User: The target is a nucleotidyltransferase from Ktedonospora formicarum: MDRTTITAFFQELGKELEQLAVTQPVRLFVFGGAYHVVHVGNRSATEDIDVILLDHQDTFADPLTDKVTRTFKKAASTIARRHQMKRHWLNDDAAIFMRDYLHAPEFQEFCTFGPLQVLFPTSECGLAIKLLIYRPKDYSDVDALLEQVGIETREQAQALLDRFIPDHRWQDEYNVEQTLREFFG

The starting design is a 64-residue minibinder: MTEVEKEFLEVEAEAEKTGLEFKAELDKLAAEGKYKEYVALAAEYVRANQSFQEQLEALEKKMQ

In silico complex, binder last:
Amino acid sequence: MDRTTITAFFQELGKELEQLAVTQPVRLFVFGGAYHVVHVGNRSATEDIDVILLDHQDTFADPLTDKVTRTFKKAASTIARRHQMKRHWLNDDAAIFMRDYLHAPEFQEFCTFGPLQVLFPTSECGLAIKLLIYRPKDYSDVDALLEQVGIETREQAQALLDRFIPDHRWQDEYNVEQTLREFFG
Amino acid sequence: MTEVEKEFLEVEAEAEKTGLEFKAELDKLAAEGKYKEYVALAAEYVRANQSFQEQLEALEKKMQ
Repeated sequence: MDRTTITAFFQELGKELEQLAVTQPVRLFVFGGAYHVVHVGNRSATEDIDVILLDHQDTFADPLTDKVTRTFKKAASTIARRHQMKRHWLNDDAAIFMRDYLHAPEFQEFCTFGPLQVLFPTSECGLAIKLLIYRPKDYSDVDALLEQVGIETREQAQALLDRFIPDHRWQDEYNVEQTLREFFG
Repeated sequence: MTEVEKEFLEVEAEAEKTGLEFKAELDKLAAEGKYKEYVALAAEYVRANQSFQEQLEALEKKMQ
């Protein structure tokens, strides 16, 4: 999925939510590959779209008990069947985990499609997420965000990580020290 | 309802039950500071959820 395709699917998702009589805003946090395709601009395509629904206070909604999440998943499944895509083309797996390690996430609004409101992380928040859950294939994503935020030293990157993931036991378990060595030596 | 539709609903119910069980154990591990076990269990949840989605996808094709 490229930028144009992702944007078209968000517009279609907004229409599906309207057809399901959704009257309250559905705030969708989009990160990972789709964020890098649409907003950062360092990637040309992604296979799926990593998402988490937000509640009215912009905290991560509980994916297992929230009624808006069920309606959202119904709309997403309808689009998947219509386009012969995988059911999990909107990948919300992180919704159960990210709240446990990510402190005070920061969002920026991208666009609205009917009841659907799409948000991205700020460059600083997006960089912290990528540094924590880093894989070698993510090198260009981290490199682009380091440039956009203006981080030049290991100490600056560590300070950013401590702001968003203050519990160092998470940083240790995800091998952040090894990741920082890769980028800063 | 058809046998395929009944099976679809049963897989959905099992997926929801499994998700609730994983969440409860993840919450316990986090509270106990068992972060290595937490990360391993989180990876198992992702694989289980993917398996449930593949089963539901296959059943949807049978209903078409």

Where do they meet?

Reply: Two binder helices lie across a site where the target's Leu64, Ile96, Phe97 and Trp170 offer nonpolar surface. Charged target residues surround them, including Arg70, Arg87, Asp93, Asp100, Asp167 and Arg169. Every structure and binding effect here is a computed estimate, plausible but unmeasured.

User: What happens if the binder's glutamate 16 goes to alanine and tyrosine 45 to lysine?

Reply: Predicted binding is much weaker. Position 16 loses its salt bridge to the target's Arg70. Lys45 still touches the target's Ile96 and pairs with Asp62, but the binder shifts. Either mutation could be responsible, and the start remains the working design.

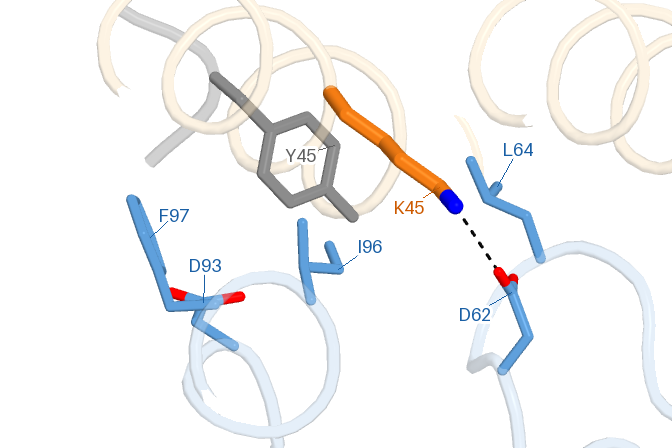
Tyrosine 45 to lysine, old side chain gray and new orange, with the target's Asp62, Leu64 and Ile96 in blue. Here and below, any dashes link polar atoms that lie close in one sampled model; the text goes by what most predictions agree on, which may be fewer bonds.

User: What about leucine 26 to arginine with alanine 42 to glycine?

Reply: This mutant underperforms in silico. Arg26 trades nonpolar contact with the target's Ile96 for a salt bridge to Asp62, close to the like-charged Arg99. Gly42 only grazes the target's Phe97, where alanine rested. Both changes plausibly thin the hydrophobic center.

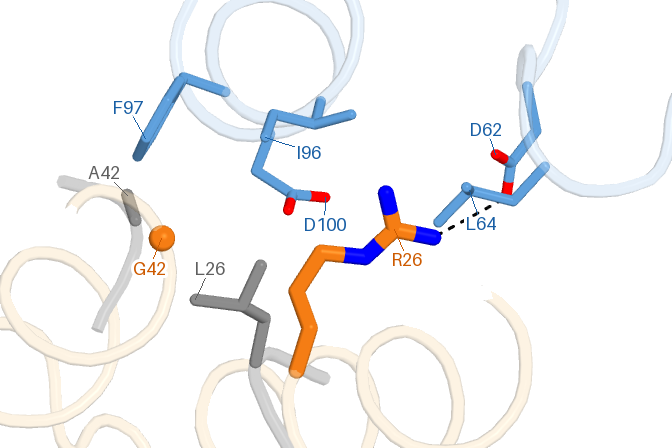
Leucine 26 to arginine and alanine 42 to glycine, near the target's Asp62, Ile96 and Phe97.

User: And phenylalanine 8 to valine with glutamine 53 to phenylalanine?

Reply: Predicted binding is about the same. Position 8 had little contact to lose. Phe53 lies against the target's Arg87 and His88, perhaps making up for glutamine's hydrogen bond to Arg87. Neither mutation is kept.

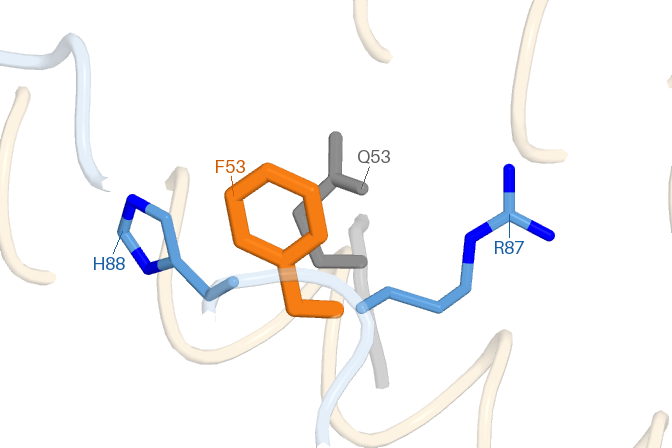
Glutamine 53 to phenylalanine, beside the target's Arg87 and His88.

User: How do tyrosine 38 to histidine and asparagine 49 to serine fare?

Reply: The modelled interaction gets stronger, and both enter the working design. Like tyrosine, His38 touches the target's Phe97 and Trp170 and hydrogen-bonds to Asp100. Ser49 preserves the hydrogen bond to the target's Asp93. Smaller side chains may let the helices settle closer, since the binder's Ala30 now reaches the target's Asp100, but the contacts don't clearly explain the gain.

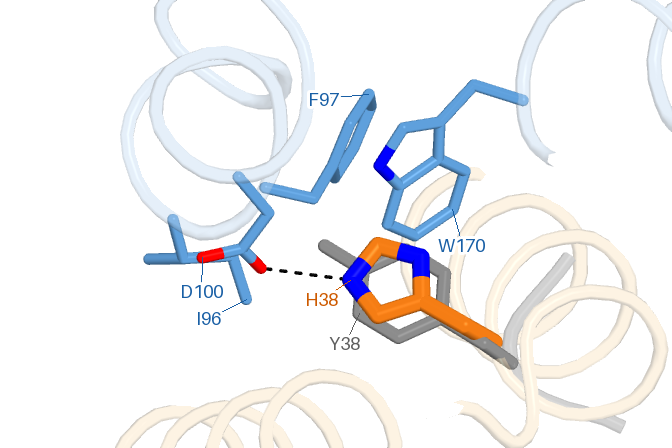
Tyrosine 38 to histidine, among the target's Phe97, Asp100 and Trp170.

User: What follows from phenylalanine 8 to aspartate and tyrosine 35 to histidine?

Reply: The mutant performs about as well in silico, so the working design stands. Asp8 loses touch with the target's Arg87. His35 drops tyrosine's hydrogen bond to the target's Arg169, but keeps the one to Asp167 and still lies against Arg169 and Trp170. Another polar ring apparently suffices.

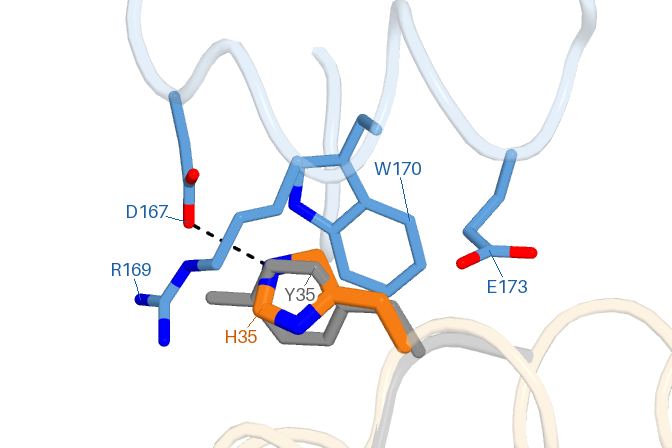
Tyrosine 35 to histidine, by the target's Asp167, Arg169 and Trp170.

User: And phenylalanine 8 to tryptophan with glutamate 16 to proline?

Reply: The pair is predicted to diminish binding. Trp8 finds no lasting partner, and Pro16 forfeits the salt bridge to the target's Arg70. Proline also tends to distort helices. Position 8 has tolerated other changes, making position 16 the likelier cause.

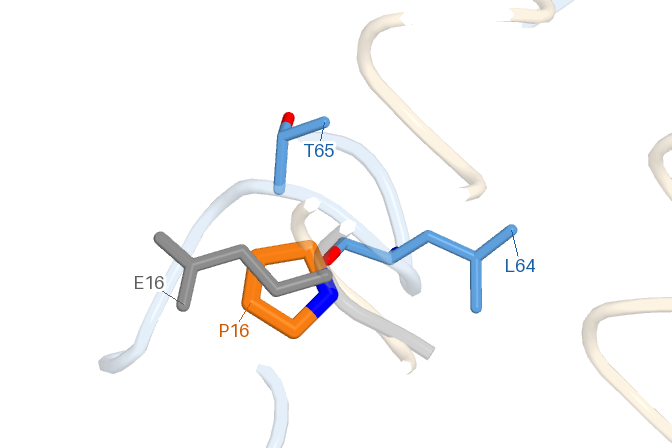
Glutamate 16 to proline near the target's Leu64 and Thr65, with the old binder laid onto the new pose.

User: What about tyrosine 35 to glutamate with valine 39 to isoleucine?

Reply: This underperforms badly in silico, and the binder can't be placed reliably. Glutamate would replace a ring with negative charge near the target's Asp167 and Glu173. Isoleucine would add bulk where valine met the target's Trp170 and Tyr174. Repulsion and crowding are both only guesses.

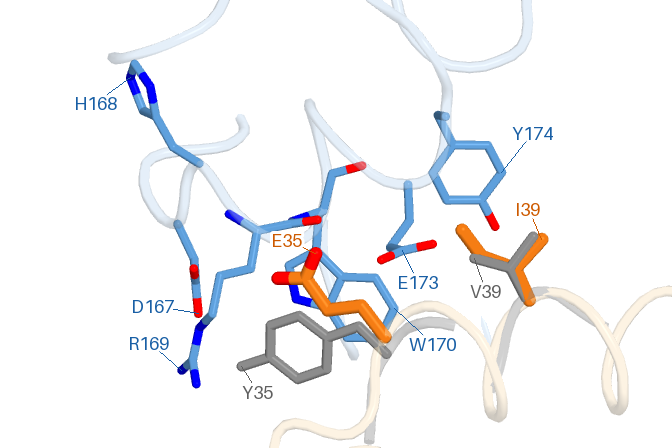
Tyrosine 35 to glutamate and valine 39 to isoleucine, laid onto the earlier pose near the target's Asp167, Trp170 and Tyr174.

User: How about aspartate 27 to phenylalanine and glutamate 60 to alanine?

Reply: Predicted binding is weaker. Phe27 removes a like charge near the target's Asp100 but scarcely touches it. Ala60 gives up the salt bridges to the target's Arg81 and Arg87, which may outweigh that relief.

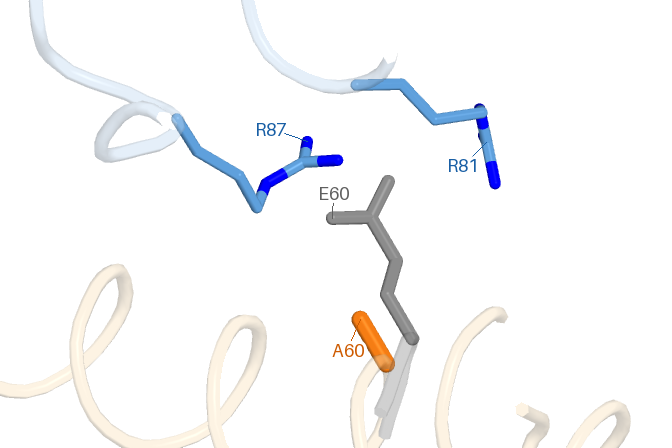
Glutamate 60 to alanine, opposite the target's Arg81 and Arg87.

User: What do lysine 23 to methionine and alanine 42 to leucine do?

Reply: The modelled interaction gets far weaker. Met23 keeps lysine's contact with the target's Ile96 and removes a like charge near Arg99, but leaves Leu64. Leu42 still meets the target's Phe97, while the binder's His38 and Val46 lose it. The larger side chain may prop the surfaces apart, though its effect isn't isolated.

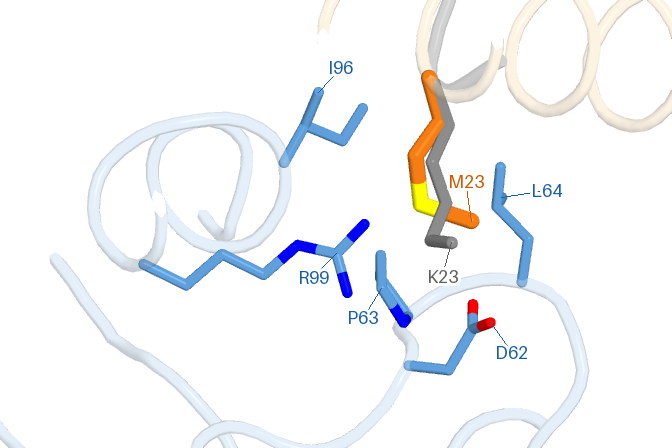
Lysine 23 to methionine, near the target's Asp62, Leu64, Ile96 and Arg99.

User: And lysine 23 to glutamine with alanine 30 to phenylalanine?

Reply: Together they are predicted to diminish binding sharply. Gln23 hydrogen-bonds to the target's Asp62 and Thr65 instead of lying across Leu64 and Ile96. Phe30 extends beyond the target's Asp100 to Trp170. The binder moves and loses contacts with the target's Phe97 and Tyr174, so the new contacts may come at the expense of overall fit.

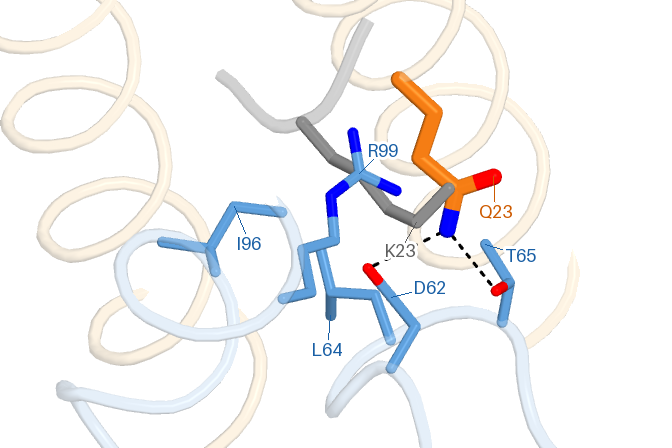
Lysine 23 to glutamine, near the target's Asp62, Leu64, Thr65 and Ile96.

User: What about leucine 20 to tyrosine and tyrosine 45 to asparagine?

Reply: The modelled interaction is essentially unchanged, and neither is adopted. Tyr20 still covers the target's Leu64 and adds a hydrogen bond to its backbone. Asn45 stays against the target's Ile96 and bonds to the backbone of Asp93. Both positions may be tolerant, or their effects may cancel.

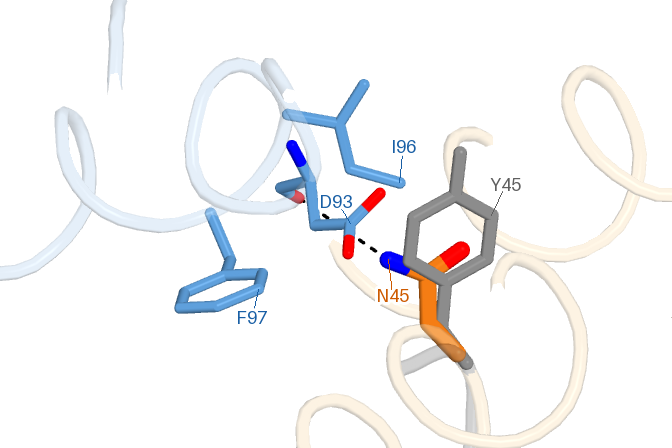
Tyrosine 45 to asparagine, beside the target's Asp93 and Ile96.

User: And leucine 20 to glutamine with lysine 36 to glutamate?

Reply: Predicted binding is far weaker. Gln20 leaves the target's Leu64 for Thr65. Glu36 hardly reaches the target's Glu173, which lysine touched, perhaps because the two acids repel. The binder also repositions, breaking its Glu16 salt bridge to the target's Arg70.

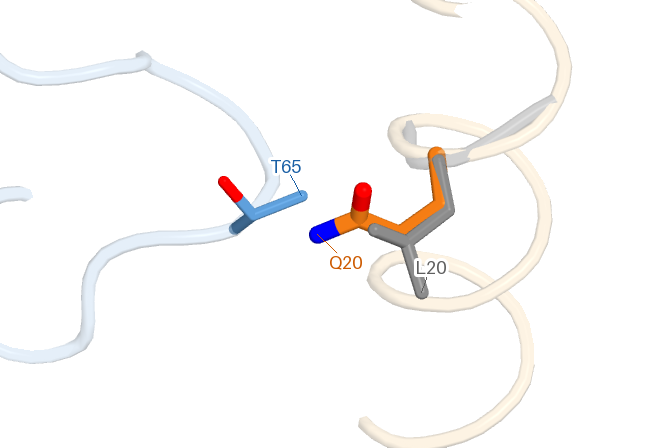
Leucine 20 to glutamine near the target's Thr65, with the old binder laid onto the new pose.

User: How does tyrosine 35 to glutamate fare with glutamate 60 to lysine?

Reply: It underperforms severely in silico, with no trustworthy placement. Lys60 would face the target's positive Arg81 and Arg87, which glutamate complemented. Both mutants carrying Glu35 lack a reliable pose, which casts suspicion on that residue without isolating it.

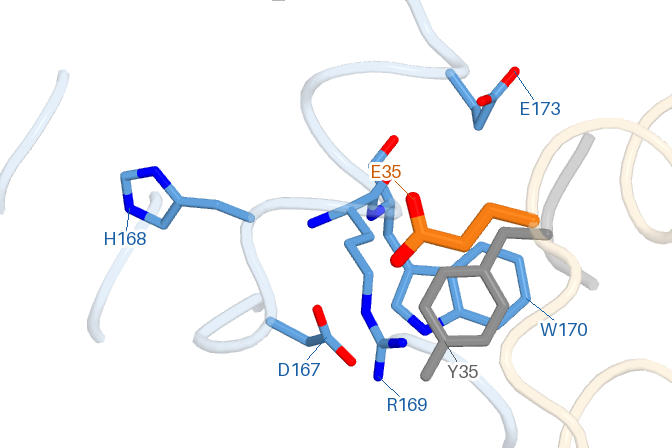
Tyrosine 35 to glutamate, laid onto the earlier pose by the target's Asp167, Arg169 and Trp170.

User: What about phenylalanine 8 to glutamine and tyrosine 35 to lysine?

Reply: The modelled interaction gets much weaker. Gln8 has no stable contact. Lys35 forms a salt bridge with the target's Asp167 but sits near the positive Arg169, and the binder slips off the target's Leu64 and Arg70 contacts. This patch of mixed charge seems to suit a neutral polar ring better than either charge.

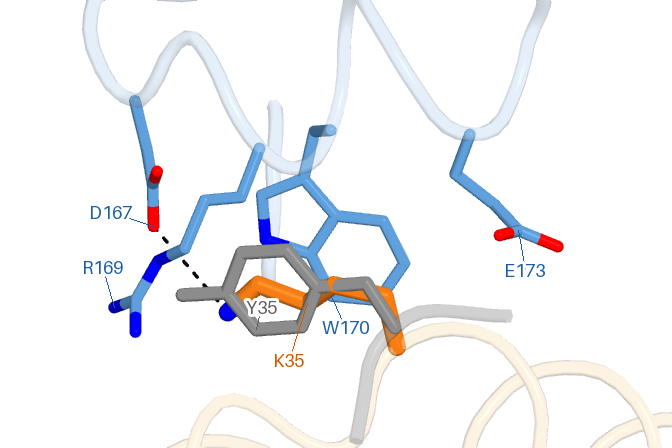
Tyrosine 35 to lysine, among the target's Asp167, Arg169, Trp170 and Glu173.

User: And glycine 19 to alanine with glutamine 50 to arginine?

Reply: These are predicted to boost binding, and both join the working design. Gln50 had no consistent partner, whereas the longer, positive Arg50 forms a salt bridge with the target's Asp48 and rests against His88. Ala19, like glycine, only brushes the target's Leu64 and Ile96, but may stiffen its helix. Either could contribute.

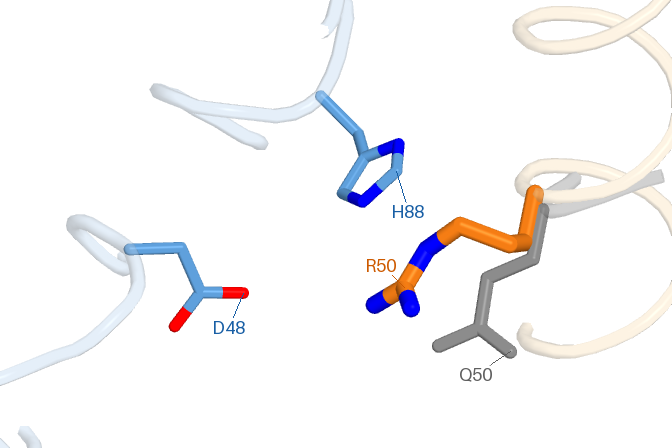
Glutamine 50 to arginine, with the target's Asp48 and His88.

User: What about alanine 42 to glutamate and glutamate 60 to asparagine?

Reply: The mutant underperforms the working design in silico. Glu42 gains a hydrogen bond to the target's Tyr174 but puts a charge against the nonpolar Phe97. Asn60 touches the target's Arg81 yet loses the salt bridges to it and Arg87. Both are plausible costs.

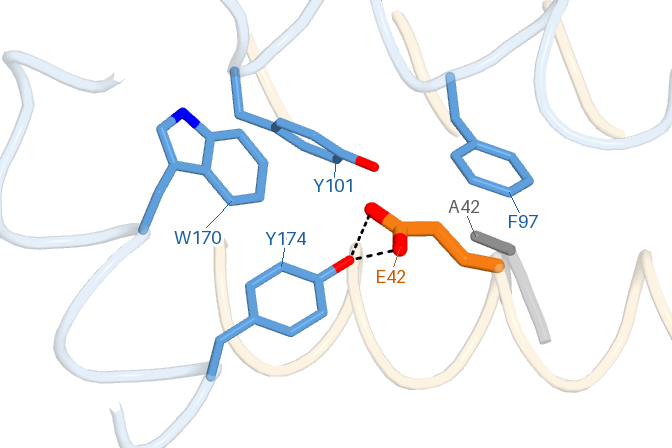
Alanine 42 to glutamate, near the target's Phe97, Trp170 and Tyr174.

User: Which design is best overall?

Reply: The one carrying Ala19, His38, Ser49 and Arg50, which far outperforms the start in silico and has a confidently predicted interface: MTEVEKEFLEVEAEAEKTALEFKAELDKLAAEGKYKEHVALAAEYVRASRSFQEQLEALEKKMQ

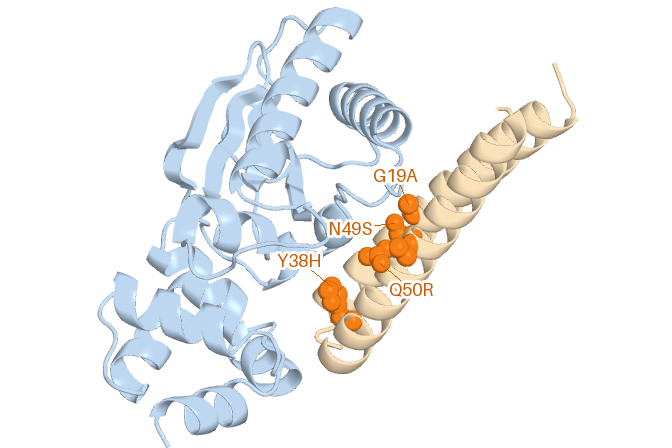
The final complex, target pale blue and binder pale orange, with side chains that differ from the start as orange spheres.

User: What does this target want from a binder?

Reply: Mutations came in pairs, so single-position preferences are inferences. The predictions favor a snug nonpolar center, with the binder's Leu26, Ala42 and Val46 against the target's Ile96 and Phe97. Leucine or tyrosine at binder position 20 covers the target's Leu64, helped by the long chain of Lys23.

Around that center, they favor tyrosine or histidine at binder position 35 for the target's Asp167, Arg169 and Trp170, and compact hydrogen-bonding residues, His38 and Ser49, for the target's Asp100 and Asp93. At the edges, the binder's Glu16 complements the target's Arg70, Arg50 complements Asp48, and Glu60 complements Arg81 and Arg87. Binder position 8 appears to matter little.

They disfavor charge at binder position 35, replacing Ala42, and removing the acids at 16 or 60. New salt bridges or extra bulk also look unpromising when they disturb the central fit.